A nanobody against Chloroflexota S-adenosylmethionine decarboxylase proenzyme

A lysine projects from one helix of the target, the S-adenosylmethionine decarboxylase proenzyme from Chloroflexota, and meets a glutamate and two aromatic rings of the starting nanobody. A second, heavily charged helix and nearby loops complete the site. All structures and binding effects described here are inferred by computation, not observed in experiments.

Target sequence: MHLMIDGYTADRKLLWDQSRVKGFLETYPSKLGMTSISPPNVVSYKGSKETDWGISGVVLIAESHISVHTFPERNYLNVDIFSCKWFDPDKAEHEVSKLFGVQRTKSNLIERGIEYLTDDEAEEGMLIERLSLADNE

Starting nanobody sequence: QVQLVESGGGLVQAGGSLRLSCTASGRTDSIDEMAWFRQAPGKEREFLATVFLDDGKIYYMDSVKGRFTISRDKGKNTVYLQMDSLKPEDTAVYYCTAYVYGYDFRAYWGQGTQVTVSS

Modelled complex:
């Protein structure tokens, strides 16, 4: 499952809170019944355009990931949840909304690659491919 | 800190019912969400149901929707899981979880309570 959330009219103070983004990325993999393979990478960004300033973070999970990009000067964030396990997309959207003070959301849910494999074959195939890449590096 | 204690597990025949309880103590006013998970032997932990404490919104895993009901008692810092029409595949350790959204989004877990459904 791949859920993409756009959060509008979010709380600017919460969007600048780097510890909040980090805490979300540290905790949310376990809510999905998964274990991250490394600590999240979370940085603040202040480029040339002030409206693009914010916090970006990502956490890698085996064959999955979660990313967050905040834009406090736009009262906006996006969250990307890619999971090899089922999760409730409405629950996830609600949790993100509570965590960042989001008043309006727009989301898209996509399934990827499953049309060529059974659920068990897709899971096994992804694990085997990942182990092969690790061996070659 | 938040501490969670589950109770109400046990042995029940298929088709029967159980009610699990989870009581929170410590900094309970900081809790934003409480949830139930389960873990069967040799399987990964799975989500069952959750309740948000500020607005009362509830979400269920599809496989238990209609059989399980989450509820809460605000005055006792307690959430319940009413489990009806139990099946042998519902046999697992059932865990209560509390989420604190605060500055760094933390999860607290109970020690679990065993539920065994016999045929």
């Amino acid at each position: 499952m791949h859920l993409m959330i756009d959060g509008y009219t979010a709380d600017r103070k919460l969007l600048w809170d780097q510890s909040r983004v980090k805490g979300f990325l540290e905790t949310y993999p376990s809510k999905l019944g998964m274990t991250s393979i490394s600590p999240p990478n979370v940085v603040s960004y202040k480029g040339s355009k002030e409206t693009d300033w914010g916090i970006s973070g990502v956490v890698l999970i085996a064959e999955s990931h979660i990313s967050v990009h905040t834009f406090p000067e736009r009262n906006y964030l996006n969250v990307d949840i890619f999971s090899c396990k089922w999760f409730d997309p409405d629950k996830a959207e609600h949790e993100v909304s509570k965590l960042f003070g989001v008043q309006r959301t727009k989301s898209n849910l996509i399934e990827r690659g499953i049309e060529y494999l059974t659920d068990d074959e897709a899971e096994e195939g992804m694990l085997i491919e990942r182990l092969s890449l690790a061996d070659n590096e | 800190q938040v501490q969670l204690v589950e109770s109400g597990g046990g042995l029940v025949q298929a088709g029967g019912s159980l009610r699990l309880s989870c009581t929170a103590s410590g900094r309970t006013d900081s809790i934003d969400e409480m949830a139930w998970f389960r873990q069967a032997p040799g399987k990964e932990r799975e989500f069952l149901a959750t309740v948000f404490l500020d607005d009362g919104k509830i979400y269920y895993m599809d496989s238990v929707k209609g059989r399980f009901t989450i509820s809460r008692d605000k005055g006792k810092n307690t959430v319940y899981l009413q489990m009806d029409s139990l099946k042998p595949e519902d046999t697992a350790v059932y865990y209560c979880t509390a989420y604190v959204y605060g500055y760094d989004f933390r999860a607290y877990w109970g020690q679990g309570t065993q539920v065994t459904v016999s045929s």

Residues are numbered sequentially along each chain, not by an antibody scheme. The lysine is target Lys31, flanked by binder Glu33, Phe37 and Tyr99. The binder's CDR3 lies along the target helix running from Ser19 to Lys31, while CDR2 faces the helix running from Asp90 to Leu99. Each variant is made from the current lead, the best design up to that point.

Gly102→Ser changes a binder CDR3 residue that makes a backbone hydrogen bond to target Arg20. The predicted outcome is a gain of affinity, and the variant becomes the current lead. The serine only grazes Arg20, and binder Phe105 loses its backbone hydrogen bond to target Thr27, so the contacts do not explain the gain.

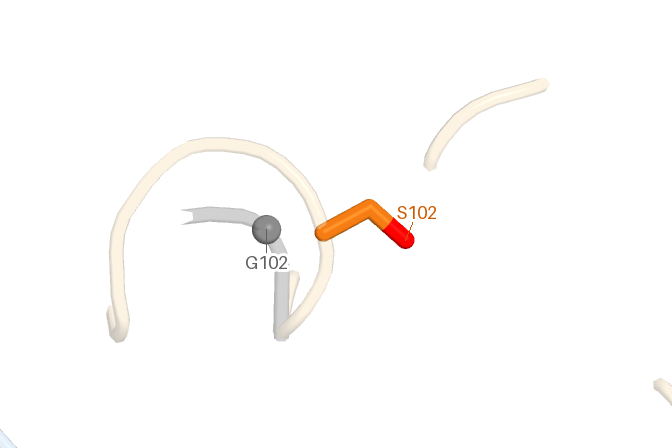
Gly102→Ser, with the old binder laid onto the new pose, the old residue gray and the new one orange; target residues, blue in other close-ups, are too distant to be drawn. Each close-up shows one of several predicted models, with close polar atoms joined by dashes; the discussion ignores those that don't recur across predictions.

Tyr59→Gly removes a CDR2 ring that rests against target Asp90, Lys91 and His94. The modelled grip on the target loosens sharply, and Tyr59 stays. The variant cannot be placed reliably on the target. A likely reason is that glycine offers nothing to replace the broad surface that tyrosine lays across this helix.

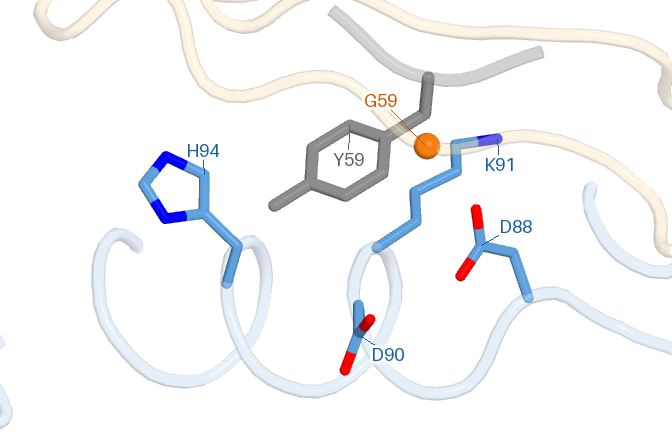
Tyr59→Gly, with target Asp88, Asp90, Lys91 and His94.

Phe52→Gln puts a polar amide in place of a CDR2 ring lying against target His94, Glu95 and Lys98. The expected effect is much weaker binding, so the current lead is unchanged. No dependable pose emerges. Although these target residues are polar, their ring and carbon stems offer a packing surface that probably suits phenylalanine better than flexible glutamine.

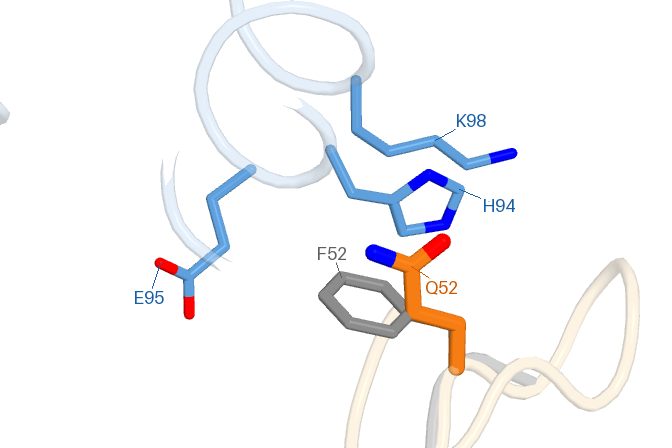
Phe52→Gln, laid onto the earlier design's pose, with target His94, Glu95 and Lys98.

Asp104→Ser removes a negative charge from a CDR3 position with no lasting target contact. When it is introduced into the current lead, predicted binding improves, and the substitution is carried forward. Ser104 settles against target Ser19. Binder Phe105 regains its hydrogen bond to target Thr27 and reaches Lys31, while binder Asp62 loses contact with target Trp86. A neutral residue is cheaper to withdraw from water than aspartate, which may let the loop sit closer.

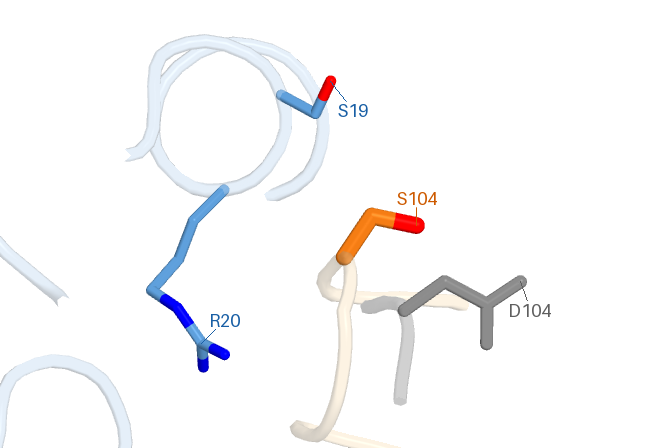
Asp104→Ser, with target Ser19 and Arg20.

Asp55→Thr replaces a CDR2 carboxylate that forms a hydrogen bond with target His94 and a salt bridge with Lys98. The computed outcome is a large loss of affinity, and Asp55 is retained. Threonine makes no stable contact, and binder Lys57 also comes away from His94. The neutral, branched side chain cannot pair with the lysine's charge and may unsettle this part of the loop.

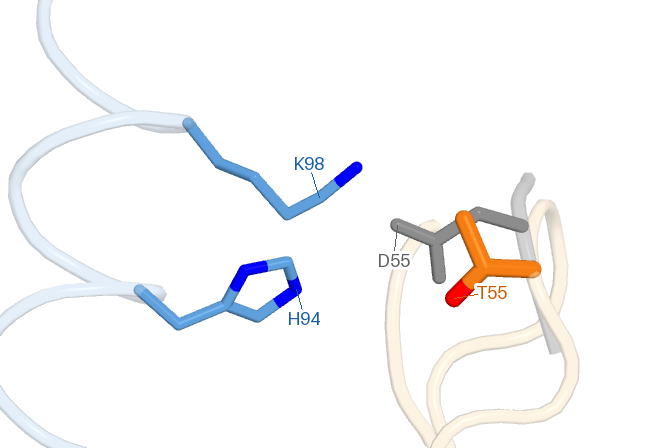
Asp55→Thr, with target His94 and Lys98.

Ser104→Arg places a long, positive side chain where the CDR3 serine touches target Ser19. The variant's predicted grip loosens, and serine stays. Arginine keeps the Ser19 contact and forms a salt bridge with target Glu26, but it also comes close to target Lys22. Repulsion and the cost of confining a flexible charged group may outweigh the new pairing.

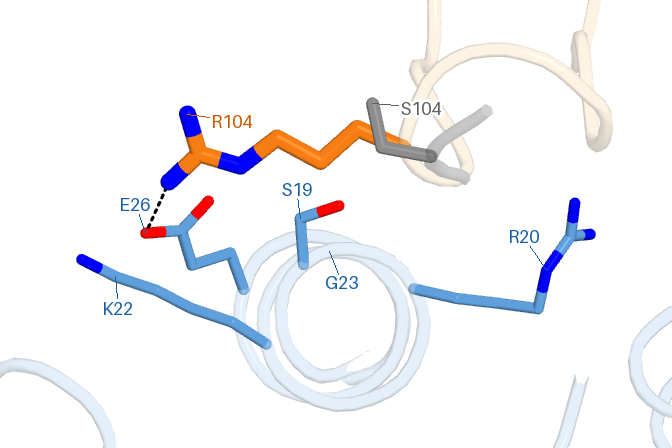
Ser104→Arg, with target Ser19, Arg20, Lys22, Gly23 and Glu26.

Tyr99→Phe takes the hydroxyl off a CDR3 ring that sits against target Thr27 and Lys31. Binding is expected to get weaker, and the substitution is dropped. Phenylalanine touches the same residues, and binder Asp62 returns to target Trp86, but binder Phe105 loses both its hydrogen bond to Thr27 and its contact with Lys31. The hydroxyl may therefore help indirectly, by holding CDR3 in position.

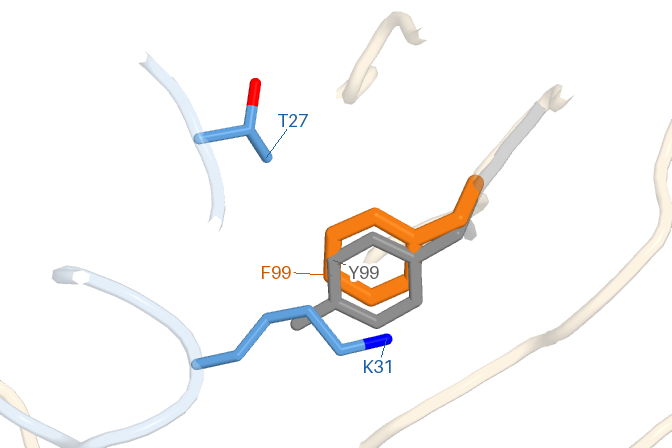
Tyr99→Phe, with target Thr27 and Lys31.

Lys57→His alters a CDR2 residue that leans on target His94. With this substitution in the current lead, modelled binding declines, so lysine is kept. The new histidine still touches His94, and the contacts give no clear reason for the decline. Lysine's longer reach or its charge may matter.

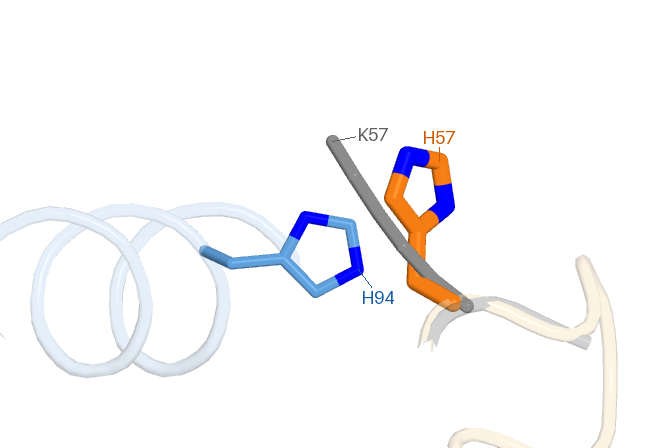
Lys57→His, with target His94.

Ser104→Gly removes the small CDR3 side chain next to target Ser19. The prediction is essentially no change in affinity, and the current lead keeps serine. Glycine brushes target Ser19, Arg20, Gly23 and Phe24, while binder Glu33 gains packing against target Glu95 and binder Asp54 against target Lys98. The serine hydroxyl seems dispensable, which suggests that the earlier gain comes from removing aspartate.

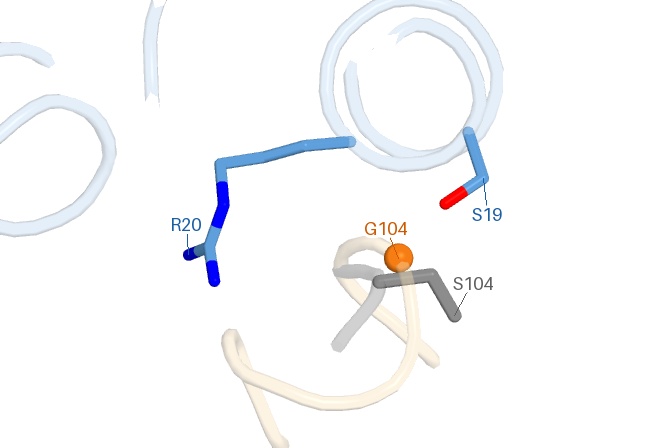
Ser104→Gly, with target Ser19 and Arg20.

Ser104→Tyr brings a large ring to the same contact with target Ser19. The computed grip neither tightens nor loosens appreciably, and serine again stays. Tyrosine lies against Ser19, and binder Met61 picks up a contact with target Trp86. Charge appears to matter more than size here, since glycine, serine and tyrosine fare alike while aspartate and arginine fare worse.

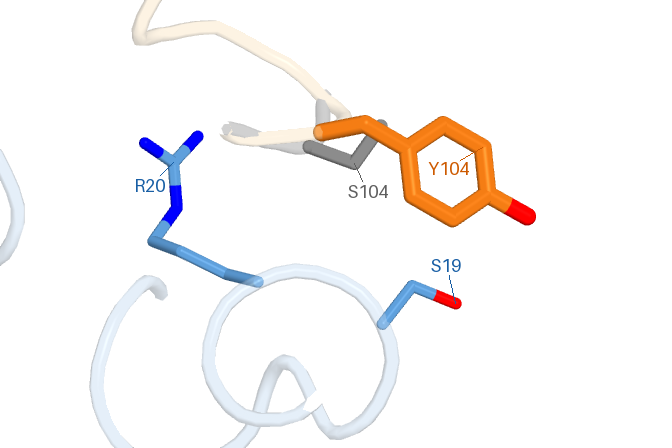
Ser104→Tyr, with target Ser19 and Arg20.

Ser102→Gln lengthens a CDR3 residue that only skims target Arg20. The expected effect is binding of about the same strength, so Ser102 remains. Glutamine finds no consistent partner on the target. As both residues do about equally well, their advantage over glycine may lie in a less flexible backbone.

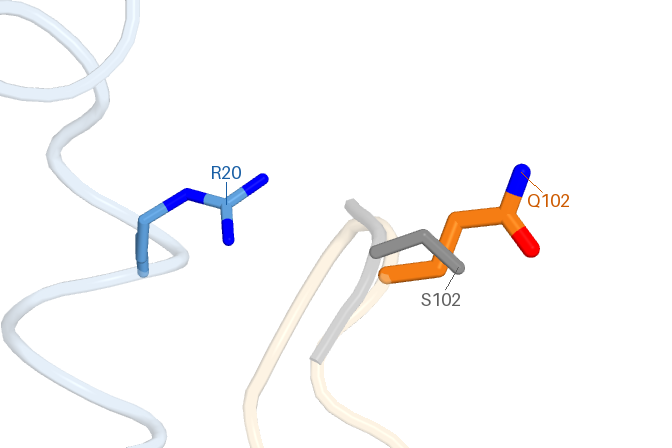
Ser102→Gln, with target Arg20.

Tyr101→Trp enlarges a CDR3 residue that makes a backbone hydrogen bond to target Arg20 and nestles against Lys98 and Leu99. Once it enters the current lead, predicted binding declines steeply, and tyrosine is kept. The variant has no trustworthy pose from which to read contacts. Tyr101 spans both target helices, and the bulkier indole may not fit the space between them.

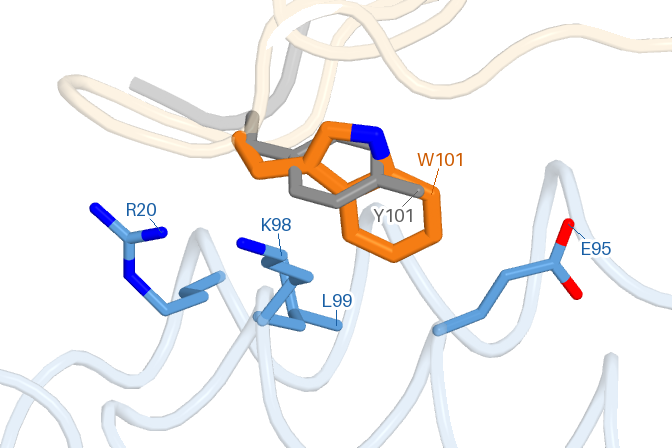
Tyr101→Trp, with target Arg20, Glu95, Lys98 and Leu99.

Phe105→Leu trims a CDR3 residue that touches target Gly23, Phe24, Thr27, Lys31 and Leu99 and makes a backbone hydrogen bond to Thr27. The predicted result is a gain of affinity, and this variant becomes the current lead. Leucine keeps all of these contacts except Gly23, and may fit the partly hydrophobic patch more easily than a rigid ring. Binder Asp55 loses its hydrogen bond to target His94 and its salt bridge with Lys98, so those bonds alone may not account for the cost of Asp55→Thr.

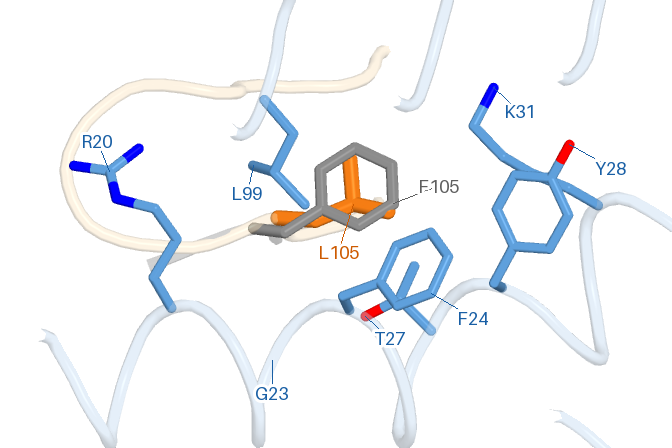
Phe105→Leu, with target Arg20, Gly23, Phe24, Thr27, Tyr28, Lys31 and Leu99.

Tyr59→Leu exchanges the CDR2 ring over target Asp90, Lys91 and His94 for a branched aliphatic group. The modelled hold on the target loosens greatly, and the substitution is not kept. As with glycine, no reliable binding pose is found. Hydrophobic character alone seems insufficient, pointing to a need for tyrosine's flat ring, its reach or its hydroxyl.

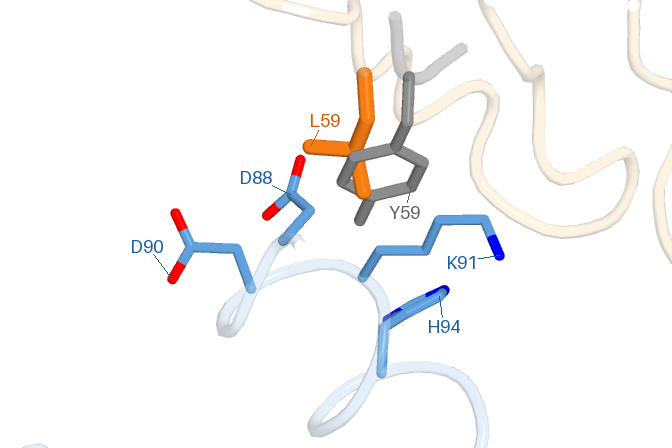
Tyr59→Leu, with target Asp88, Asp90, Lys91 and His94.

Val100→Asp adds a negative charge at a CDR3 position that has no persistent contact with the target. Binding is expected to get stronger, and the substitution joins the current lead. Aspartate makes no stable contact either, though binder Asp32 in CDR1 now rests against target Lys98. The effect is presumably indirect, through loop shape or longer-range attraction to the site's basic residues.

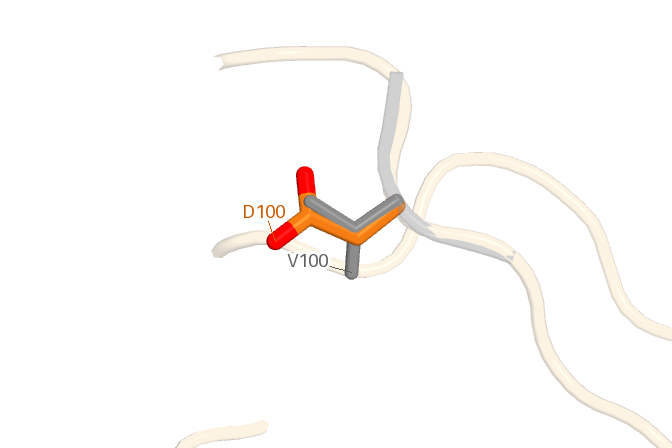
Val100→Asp, with no target residue near enough to be drawn.

Ile58→Met changes a CDR2 residue that likewise lacks a regular target contact. When it is introduced, computed binding holds roughly steady, and isoleucine stays. Methionine does not engage the target either, which probably explains why this exchange of hydrophobic side chains matters little.

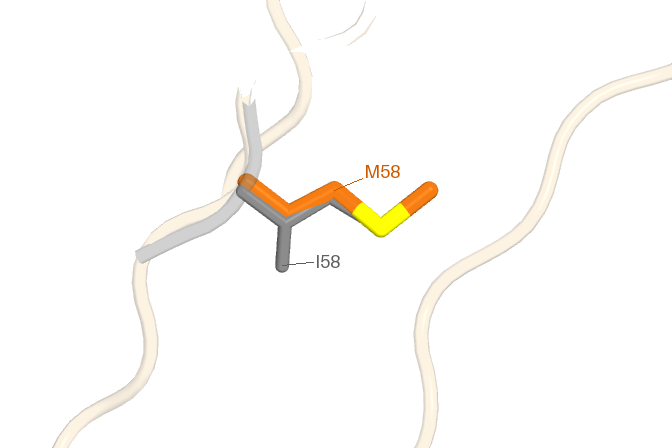
Ile58→Met, with no target residue within drawing distance.

The best design overall carries Val100→Asp, Gly102→Ser, Asp104→Ser and Phe105→Leu. It is predicted to bind far better than the starting nanobody, and its interface is modelled with confidence.

Final nanobody sequence: QVQLVESGGGLVQAGGSLRLSCTASGRTDSIDEMAWFRQAPGKEREFLATVFLDDGKIYYMDSVKGRFTISRDKGKNTVYLQMDSLKPEDTAVYYCTAYDYSYSLRAYWGQGTQVTVSS

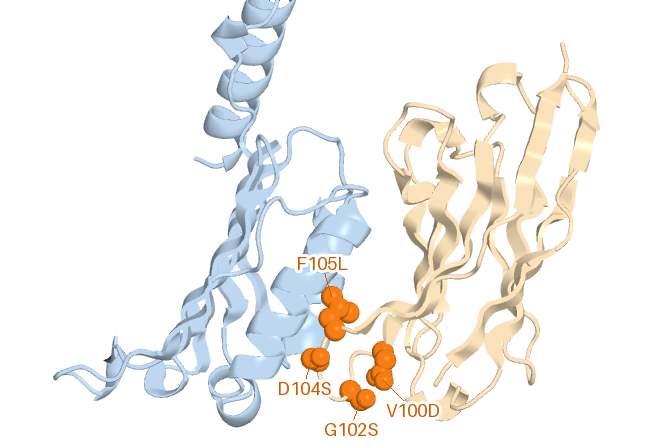
The whole final complex, with the target pale blue, the binder pale orange and the side chains that differ from the start shown as orange spheres.

Against this target, the predictions favor aromatic side chains laid over the charged helix: binder Tyr59 on target Asp90, Lys91 and His94, binder Phe52 on His94, Glu95 and Lys98, and binder Tyr101 on Glu95, Lys98 and Leu99. Beside them, Asp55 is preferred to threonine and Lys57 to histidine. On the other helix, they favor tyrosine at binder position 99 and leucine at 105 against target Thr27 and Lys31, with binder residues 101 to 103 making backbone hydrogen bonds to target Arg20. Salt bridges from binder Glu33, Glu44 and Asp54 to target Lys31, Lys85 and Lys98, respectively, are also present, though no variant tests them.

Elsewhere in CDR3, the predictions favor aspartate over valine at 100, serine or glutamine at 102, and an uncharged residue, small or large, at 104. They argue against removing the rings at 52 and 59, enlarging 101 to tryptophan, dropping the hydroxyl at 99, or placing a charge at 104, even one that makes a salt bridge.